Client: The target is a HigA family addiction module antitoxin from Pseudomonadota, possibly just one domain of it: MTSLQVPVHPGEILKHEFLDELGLSAGRLARHIHVPRTRIERLVKEETSMTVDTATRLSKAFGTSVEFWINL

The starting binder is a nanobody: QVKLQESGGGLVQPGESLTLSCAVSVRDATPGIMGWYRQAPGKQREMVASIIYTGLASYLDSVKGRFTVSRDNTKNTVKLQMNSLKPEDTAIYYCNALVFSTSYPRRYWGQGTQVTVSS

Modelled complex:
């Protein structure tokens, strides 16, 4: 680990702890929560921030709190 | 604390069916994601099926169409219906749950149940 501390992006958590671990594609998740596939893809690539709307939808789908996603 | 108890394993002939069940005992927490993994002798553990809180399921390619995962959120149970079983399905099957509380989610494993499909 370098001396620089990089905050964990919520997209990294979504990709590694959820999608990859479960064998669930971004496209299948996106269809399930009724968002465009690109929204999930950009989030997991860390190209966009977690929004309240996306956090709310993920919390319902996965059984988390909204704050789990927002406070990352 | 969190306990996972598998049941339903056994010895069957090719083409037969088995239903695995897992009860997840939790307090003040939600098993948001549940699933089944398996490990055959000499092989690495592999994910067989997973199911998120709202019911979206994912499957290992070799079991698609033969296995069905389901969950009951009122009982915190997850089941794996295994149809058209083949000798290559022989393994120890492990229940798994990702449990969400107020802090970092934690992954829990059952002790495993043996499924043997005779050749």
């Amino acid at each position: 680990m370098t001396s620089l501390q990089v905050p964990v992006h919520p997209g990294e958590i979504l990709k590694h702890e959820f999608l990859d671990e479960l064998g669930l594609s971004a496209g299948r998740l996106a269809r399930h929560i009724h968002v465009p596939r690109t929204r999930i893809e950009r989030l997991v690539k860390e190209e966009t921030s977690m929004t309240v709307d996306t956090a709310t939808r993920l919390s319902k789908a996965f059984g988390t709190s909204v704050e789990f996603w927002i406070n990352l | 604390q969190v306990k996972l108890q598998e049941s339903g394993g056994g010895l069957v002939q090719p083409g037969e069916s088995l239903t695995l069940s897992c009860a997840v005992s939790v307090r003040d927490a939600t098993p948001g994601i549940m699933g089944w993994y398996r490990q055959a002798p000499g092989k690495q553990r592999e994910m067989v099926a997973s199911i998120i809180y709202t019911g979206l399921a994912s499957y290992l390619d070799s079991v698609k169409g033969r296995f069905t995962v389901s969950r009951d959120n009122t009982k915190n149970t997850v089941k794996l219906q295994m149809n058209s079983l083949k000798p290559e399905d022989t393994a120890i099957y492990y229940c798994n749950a990702l449990v969400f509380s107020t802090s970092y989610p934690r992954r829990y494993w059952g002790q495993g149940t043996q499924v043997t499909v005779s050749s």

How does it sit?

Consultant: Every structure and outcome here is a computed prediction, not a measurement. Numbering runs sequentially along each chain, without an antibody scheme. The binder's CDR2 lies against target Leu22, Leu24, Arg28, His32 and Ala61 to Gly63. Ile33 in CDR1 meets target Phe18, Leu22 and Phe62, while CDR3 reaches target Phe18, Thr64 and Phe68. Binder Tyr37 and Arg107 both engage target Glu21.

Client: Taking that as the working design, is complex formation favoured or disfavoured by Ile52Gly/Arg107Gly?

Consultant: Strongly disfavoured, in the prediction. Ile52 in CDR2 rests on target Ala61 and Phe62, and Arg107 in CDR3 forms a salt bridge with target Glu21. Glycine removes both side chains, and no reliable pose emerges. Either loss could be responsible.

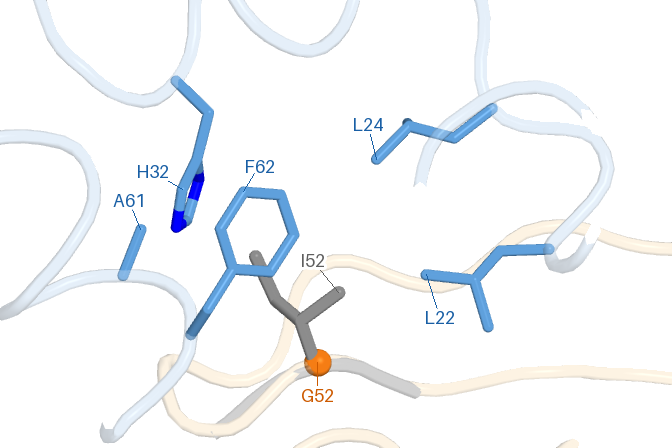
Ile52Gly laid onto the earlier pose near target Ala61 and Phe62, with the old side chain gray, the new residue orange and the target blue. Only one of the repeated predictions is pictured each time, with dashes for its possible hydrogen bonds; the text follows the consensus of the predictions, so the two can differ.

Client: True or false: compared with the working design, Leu56Val/Ser58Asp changes binding very little.

Consultant: False; predicted binding deteriorates sharply. In CDR2, Leu56 lies against target Leu24, Arg28 and His32, while Ser58 hydrogen-bonds to target Arg28 and the Gly23 backbone. Aspartate might seem a natural partner for arginine, but this mutant has no dependable placement from which to judge that.

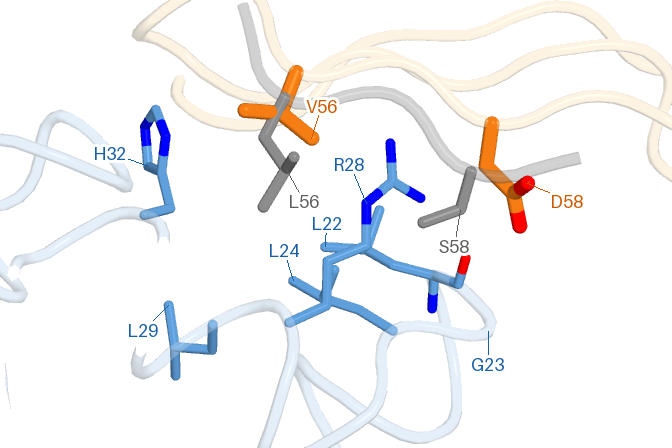
Leu56Val/Ser58Asp near target Gly23, Leu24, Arg28 and His32.

Client: Does Ile52Phe disrupt the binder's association with the target?

Consultant: Yes, predicted association is severely disrupted, leaving the pose uncertain. Phenylalanine is hydrophobic too, but its rigid ring may not fit where isoleucine meets target Ala61 and Phe62.

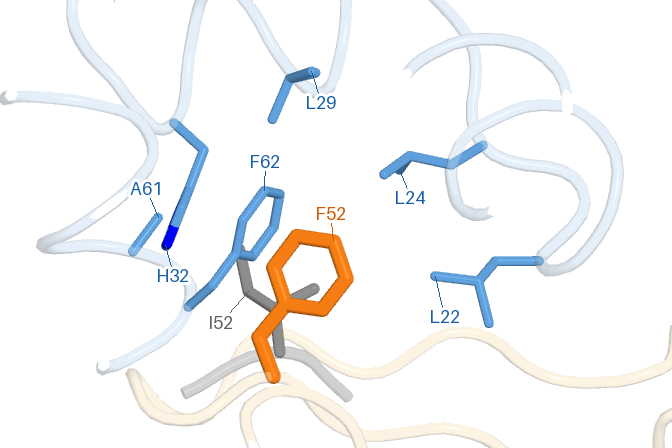
Ile52Phe beside target His32, Ala61 and Phe62.

Client: I wonder if you could help me understand the effect of Gly32Pro/Tyr104Met/Pro105Ile on recognition.

Consultant: Predicted recognition suffers. In CDR1, Gly32 only grazes target Phe62, whereas proline reaches target Thr64. In CDR3, position 104 loses its faint contact with target Glu17, and position 105 moves from target Phe68 to Glu17. Adding one proline and removing another could alter both loops, so the cause is unresolved.

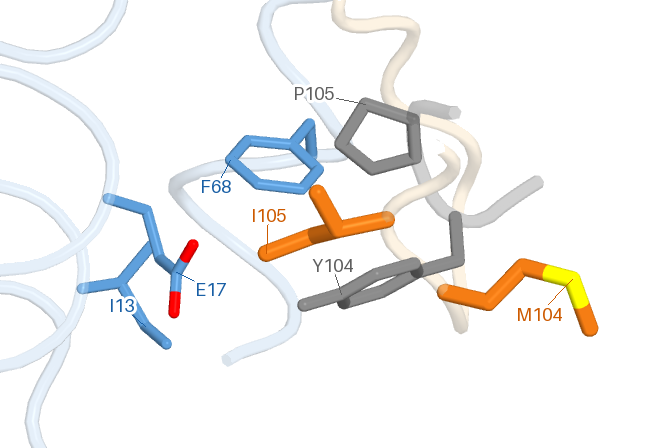
Tyr104Met/Pro105Ile near target Ile13, Glu17 and Phe68.

Client: Is complex formation favoured or disfavoured by Ile52His/Thr54Leu?

Consultant: It is predicted to be heavily disfavoured, with no trustworthy pose. Thr54 in CDR2 hydrogen-bonds to target His32 and the Ala61 backbone. Leucine has no polar group to offer, while histidine brings a polar ring to Ile52's hydrophobic contact. Both are plausible costs.

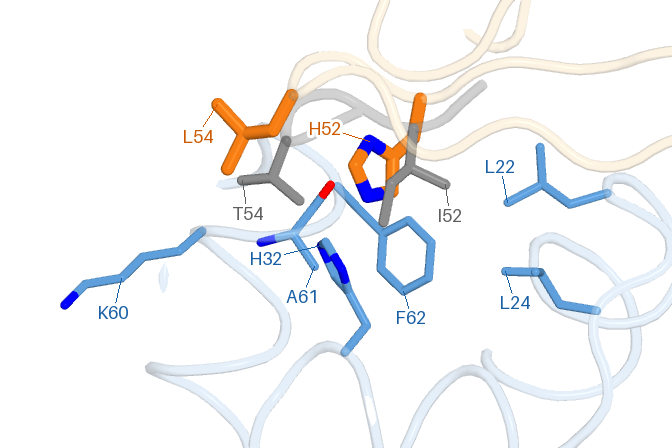
Ile52His/Thr54Leu near target His32, Ala61 and Phe62.

Client: True or false: Ser58Ile changes binding very little.

Consultant: True, as modelled. Serine's hydrogen bonds to target Gly23 and Arg28 give way to packing against target Leu22 and Leu24, and binder Ser50 loses its bond to the target's Leu22 backbone. The gains and losses seem to cancel, so the working design keeps serine.

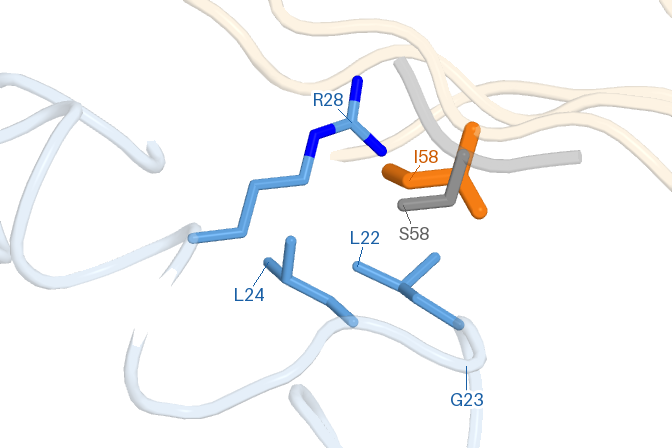
Ser58Ile beside target Leu22, Gly23, Leu24 and Arg28.

Client: Does Pro105Val disrupt association?

Consultant: No, predicted association is promoted, and this becomes the working design. Both proline and valine lie against target Phe68, so the contacts alone don't explain it. Valine may fit the ring better or free the CDR3 backbone.

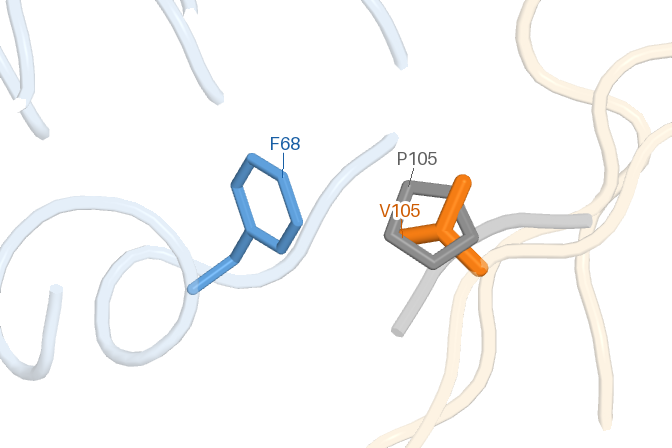
Pro105Val beside target Phe68.

Client: How does Leu56Val alone affect recognition?

Consultant: Recognition is expected to suffer badly, and no convincing pose remains. Valine is shorter and branches closer to the backbone, so it probably cannot span target Leu24, Arg28 and His32 as leucine does. This mutation could account for the earlier Leu56Val/Ser58Asp result by itself.

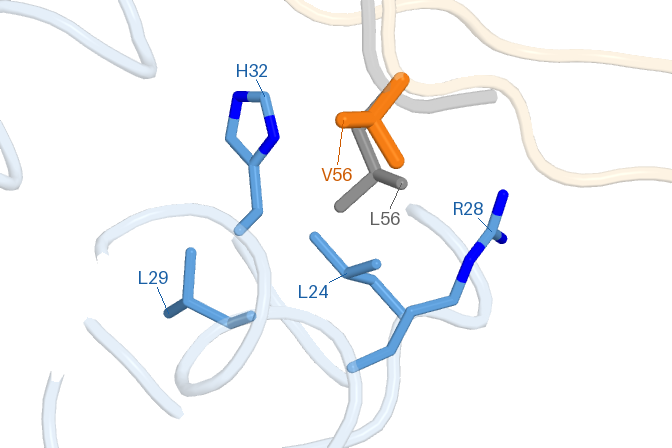
Leu56Val near target Leu24, Arg28 and His32.

Client: Is complex formation favoured or disfavoured by Ser50Tyr/Thr54Val/Leu56Ser?

Consultant: Disfavoured in the prediction, and the binder shifts. In CDR2, Tyr50 trades serine's backbone bond at target Leu22 for one to target His32, and packs against target Leu22 and Leu24. Val54 stays on target Ala61 but loses His32, which Ser56 only brushes. Binder Ala57 releases target Arg28. New backbone contacts, from binder Thr30 to target Gly63 and binder Tyr37 to target Glu21, apparently don't compensate.

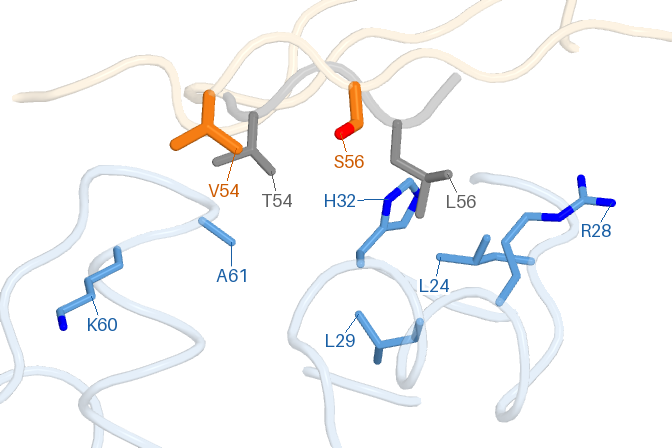
Thr54Val/Leu56Ser near target Leu24, Arg28, His32 and Ala61.

Client: True or false: Thr54Asp changes binding very little.

Consultant: False; computed binding deteriorates. Aspartate keeps the hydrogen bond to target His32 and the main-chain pairing with target Ala61, but cannot donate threonine's side-chain bond to that backbone. That loss may matter in this design, even though binder Phe100 gains contact with target Phe62.

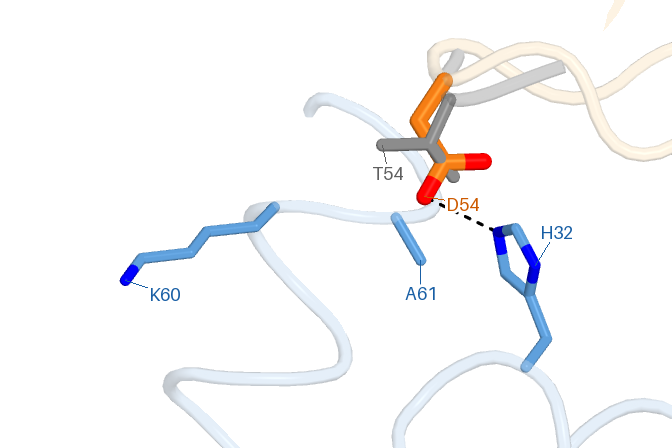
Thr54Asp beside target His32, Lys60 and Ala61.

Client: Does Ser58Ile/Phe100Thr/Tyr104Ser disrupt association?

Consultant: No, association is predicted to improve, and all three mutations enter the working design. Position 58 exchanges a hydrogen bond with target Arg28 for packing on target Leu22. In CDR3, Thr100 keeps target Thr64 and Phe68 but gives up Phe18, which binder Leu98 now meets. Ser104 skims target Phe68, where tyrosine had no lasting contact. Binder Ser50 and Thr54 lose side-chain bonds to the target backbone. Ser58Ile alone was neutral earlier, hinting at a CDR3 contribution, but no single mutation can be credited.

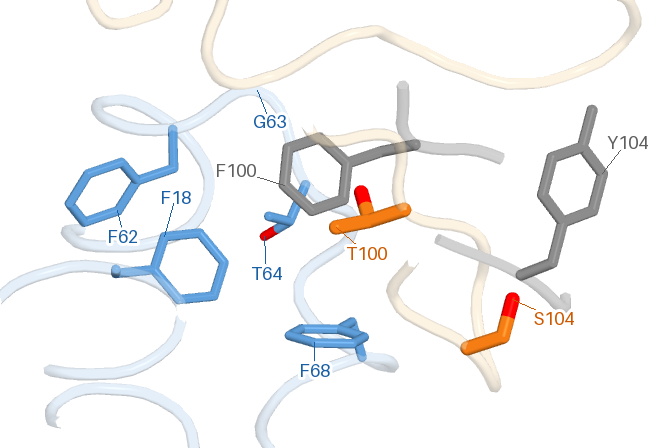
Phe100Thr/Tyr104Ser near target Phe18, Thr64 and Phe68.

Client: Could you help me understand the effect of Ser50Met/Thr54Pro/Arg107His on recognition?

Consultant: Predicted recognition falls steeply, without a credible pose. Ser50 hardly contacts target Leu22, but Thr54 bonds to target His32 and Ala61, and Arg107 now bonds to the target's Glu17 backbone and leans on Glu21. Proline lacks a backbone NH, and histidine lacks arginine's reach; either could contribute.

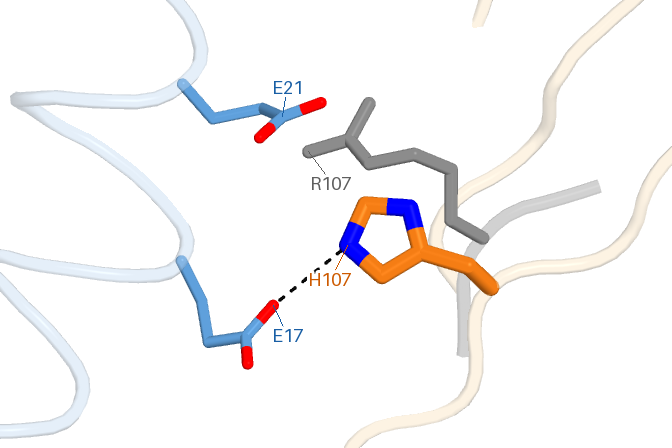
Arg107His near target Glu17 and Glu21.

Client: Is complex formation favoured or disfavoured by Ser101Thr?

Consultant: Neither; predicted formation is essentially unaffected, and Ser101 stays. Either side chain at this CDR3 position only grazes target Ser65 and Phe68, so an extra methyl group probably has little to act on.

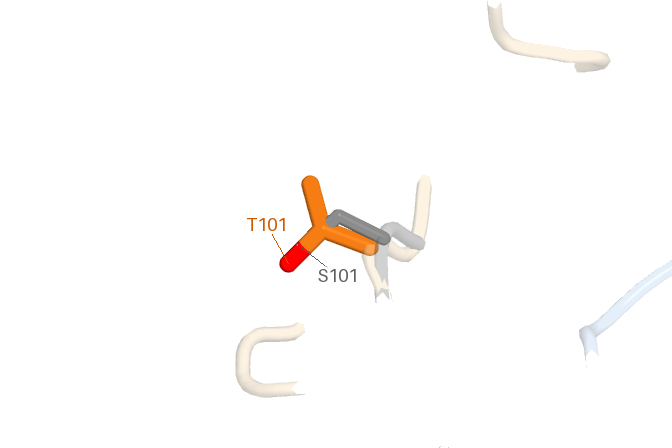
Ser101Thr, with no target residue near enough to be drawn.

Client: True or false: Ile52Glu changes binding very little.

Consultant: False; modelled binding deteriorates greatly. Glutamate hydrogen-bonds to target His32 and still meets Phe62, but leaves Ala61. Binder Thr54 loses its main-chain pairing with target Ala61, and binder Ala57 its bond to target Arg28, though binder Leu98 gains target Glu17. A charge at this hydrophobic spot seems to unseat CDR2.

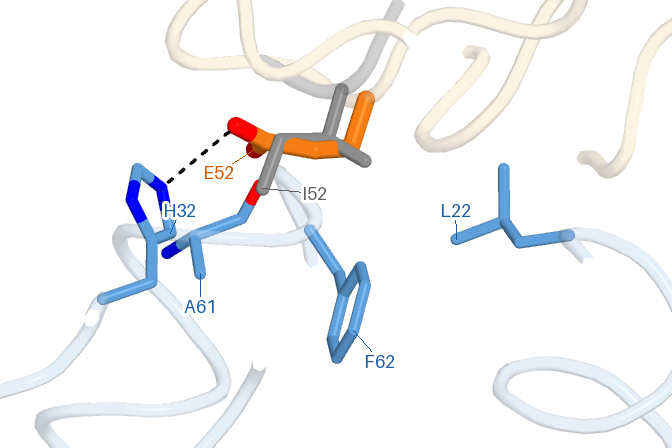
Ile52Glu near target His32, Ala61 and Phe62.

Client: Does Leu56Glu/Thr102Trp disrupt association?

Consultant: Yes, severely, according to the prediction. Glu56 forms a salt bridge with target Arg28 and a hydrogen bond with target His32, but loses Leu24. In CDR3, Trp102 meets target Asn71, replacing light contacts around target Ser65, Glu67 and Phe68. Attractive polar pairs may not replace leucine's packing, although tryptophan could share the blame.

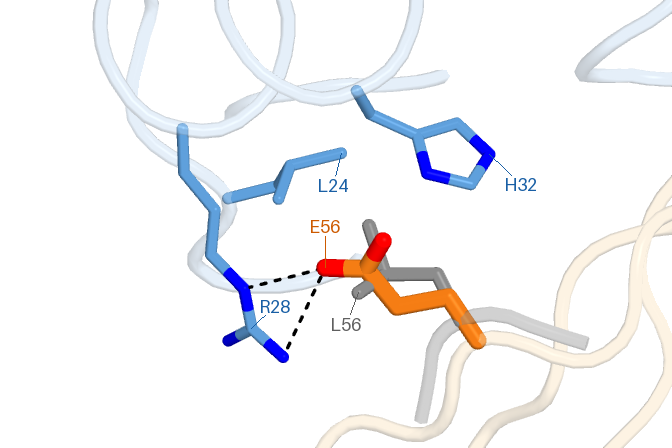
Leu56Glu beside target Leu24, Arg28 and His32.

Client: What is the effect of Ile52Met/Thr100Leu on recognition?

Consultant: Predicted recognition suffers greatly, and the contacts only partly explain why. Methionine retains target Ala61 and Phe62. Leu100 keeps target Thr64, drops Phe68 and adds Phe18 and Phe62, while binder Leu56 loses target Leu24. Flexible methionine may support CDR2 less well than isoleucine, but the mutations aren't separated.

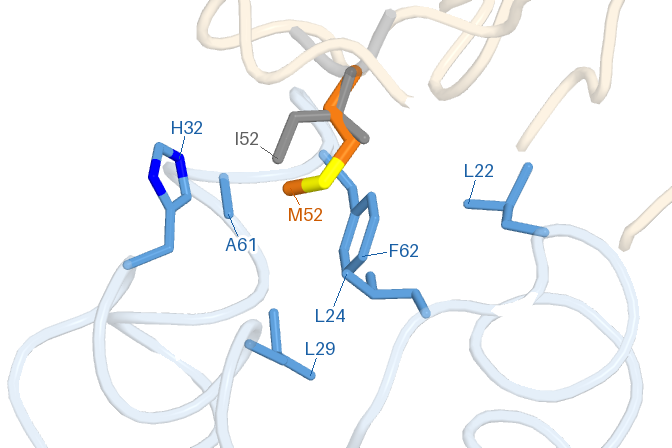
Ile52Met near target Leu24, Ala61 and Phe62.

Client: Is complex formation favoured or disfavoured by Thr54Tyr?

Consultant: The prediction strongly disfavours it. Tyrosine lies against target Lys60 and Ala61, but loses both the His32 hydrogen bond and the main-chain pairing with Ala61. The ring is probably too bulky to preserve that geometry.

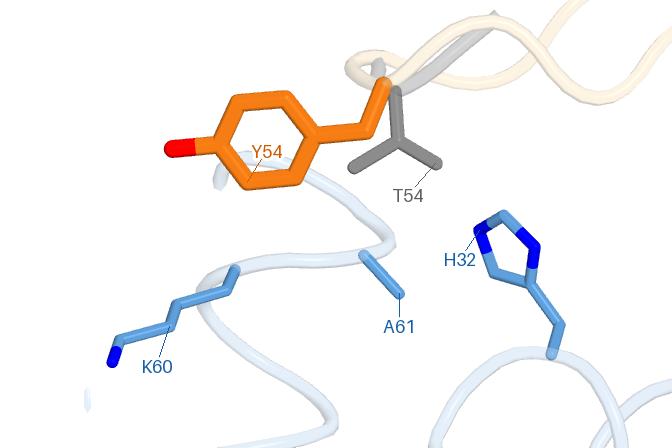
Thr54Tyr beside target His32, Lys60 and Ala61.

Client: True or false: Gly32Ile changes binding very little.

Consultant: False; predicted binding deteriorates. Where glycine just brushes target Phe62, isoleucine contacts target Phe18, Phe62, Gly63 and Thr64, and binder Thr54 regains its side-chain bond to the target's Ala61 backbone. These gains don't explain the decline. CDR1 may need glycine's small size or backbone freedom, which would also fit the proline-containing mutant.

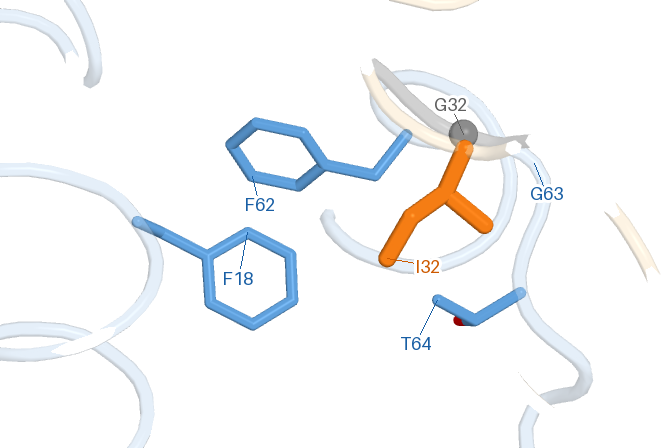
Gly32Ile near target Phe18, Phe62, Gly63 and Thr64.

Client: Does Thr54Asp/Ser103Thr disrupt association?

Consultant: No, predicted association is promoted, and both mutations are kept. Asp54 preserves the bonds to target His32 and Ala61 and adds packing against His32. Position 103 in CDR3 has no persistent target contact either way. Thr54Asp alone was unfavourable earlier, but here threonine's extra bond to target Ala61 is already absent, so aspartate may cost less. An indirect effect of Thr103 is also possible.

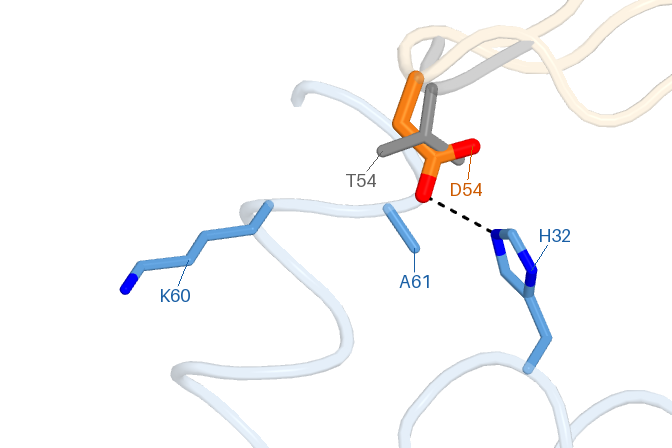
Thr54Asp next to target His32, Lys60 and Ala61.

Client: Which design is best overall?

Consultant: That one, carrying Thr54Asp/Ser58Ile/Phe100Thr/Ser103Thr/Tyr104Ser/Pro105Val. It has a confidently modelled interface and is predicted to bind far better than the start: QVKLQESGGGLVQPGESLTLSCAVSVRDATPGIMGWYRQAPGKQREMVASIIYDGLAIYLDSVKGRFTVSRDNTKNTVKLQMNSLKPEDTAIYYCNALVTSTTSVRRYWGQGTQVTVSS

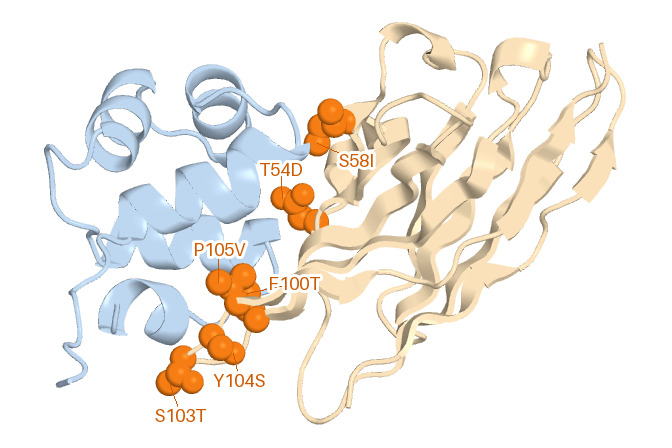
The whole final complex, with the target pale blue, the binder pale orange and side chains that differ from the start as orange spheres.

Client: So what does this target want from a binder?

Consultant: The predictions favour a closely fitted hydrophobic core. Binder Ile33 covers target Phe18, Leu22 and Phe62, Ile52 meets target Ala61 and Phe62, and Leu56 spans target Leu24 and His32. Every mutant replacing Ile52 or Leu56 fares worse, even with similar chemistry. Binder positions 53 and 54 pair with the target's Ala61 backbone, and 54 suits a small polar side chain that bonds to target His32: threonine or aspartate, depending on the surrounding design.

Around that core, binder Tyr37 and Arg107 hold target Glu21 and Glu17, and position 58 accepts serine or isoleucine. In CDR3, the predictions favour Val105 against target Phe68, with Leu98 on target Phe18 and a compact Thr100 on target Thr64, though the latter's benefit isn't isolated. They argue against bulk at binder positions 32 and 54, charge at 52 or 56, and added contacts that come at the expense of CDR2's fit.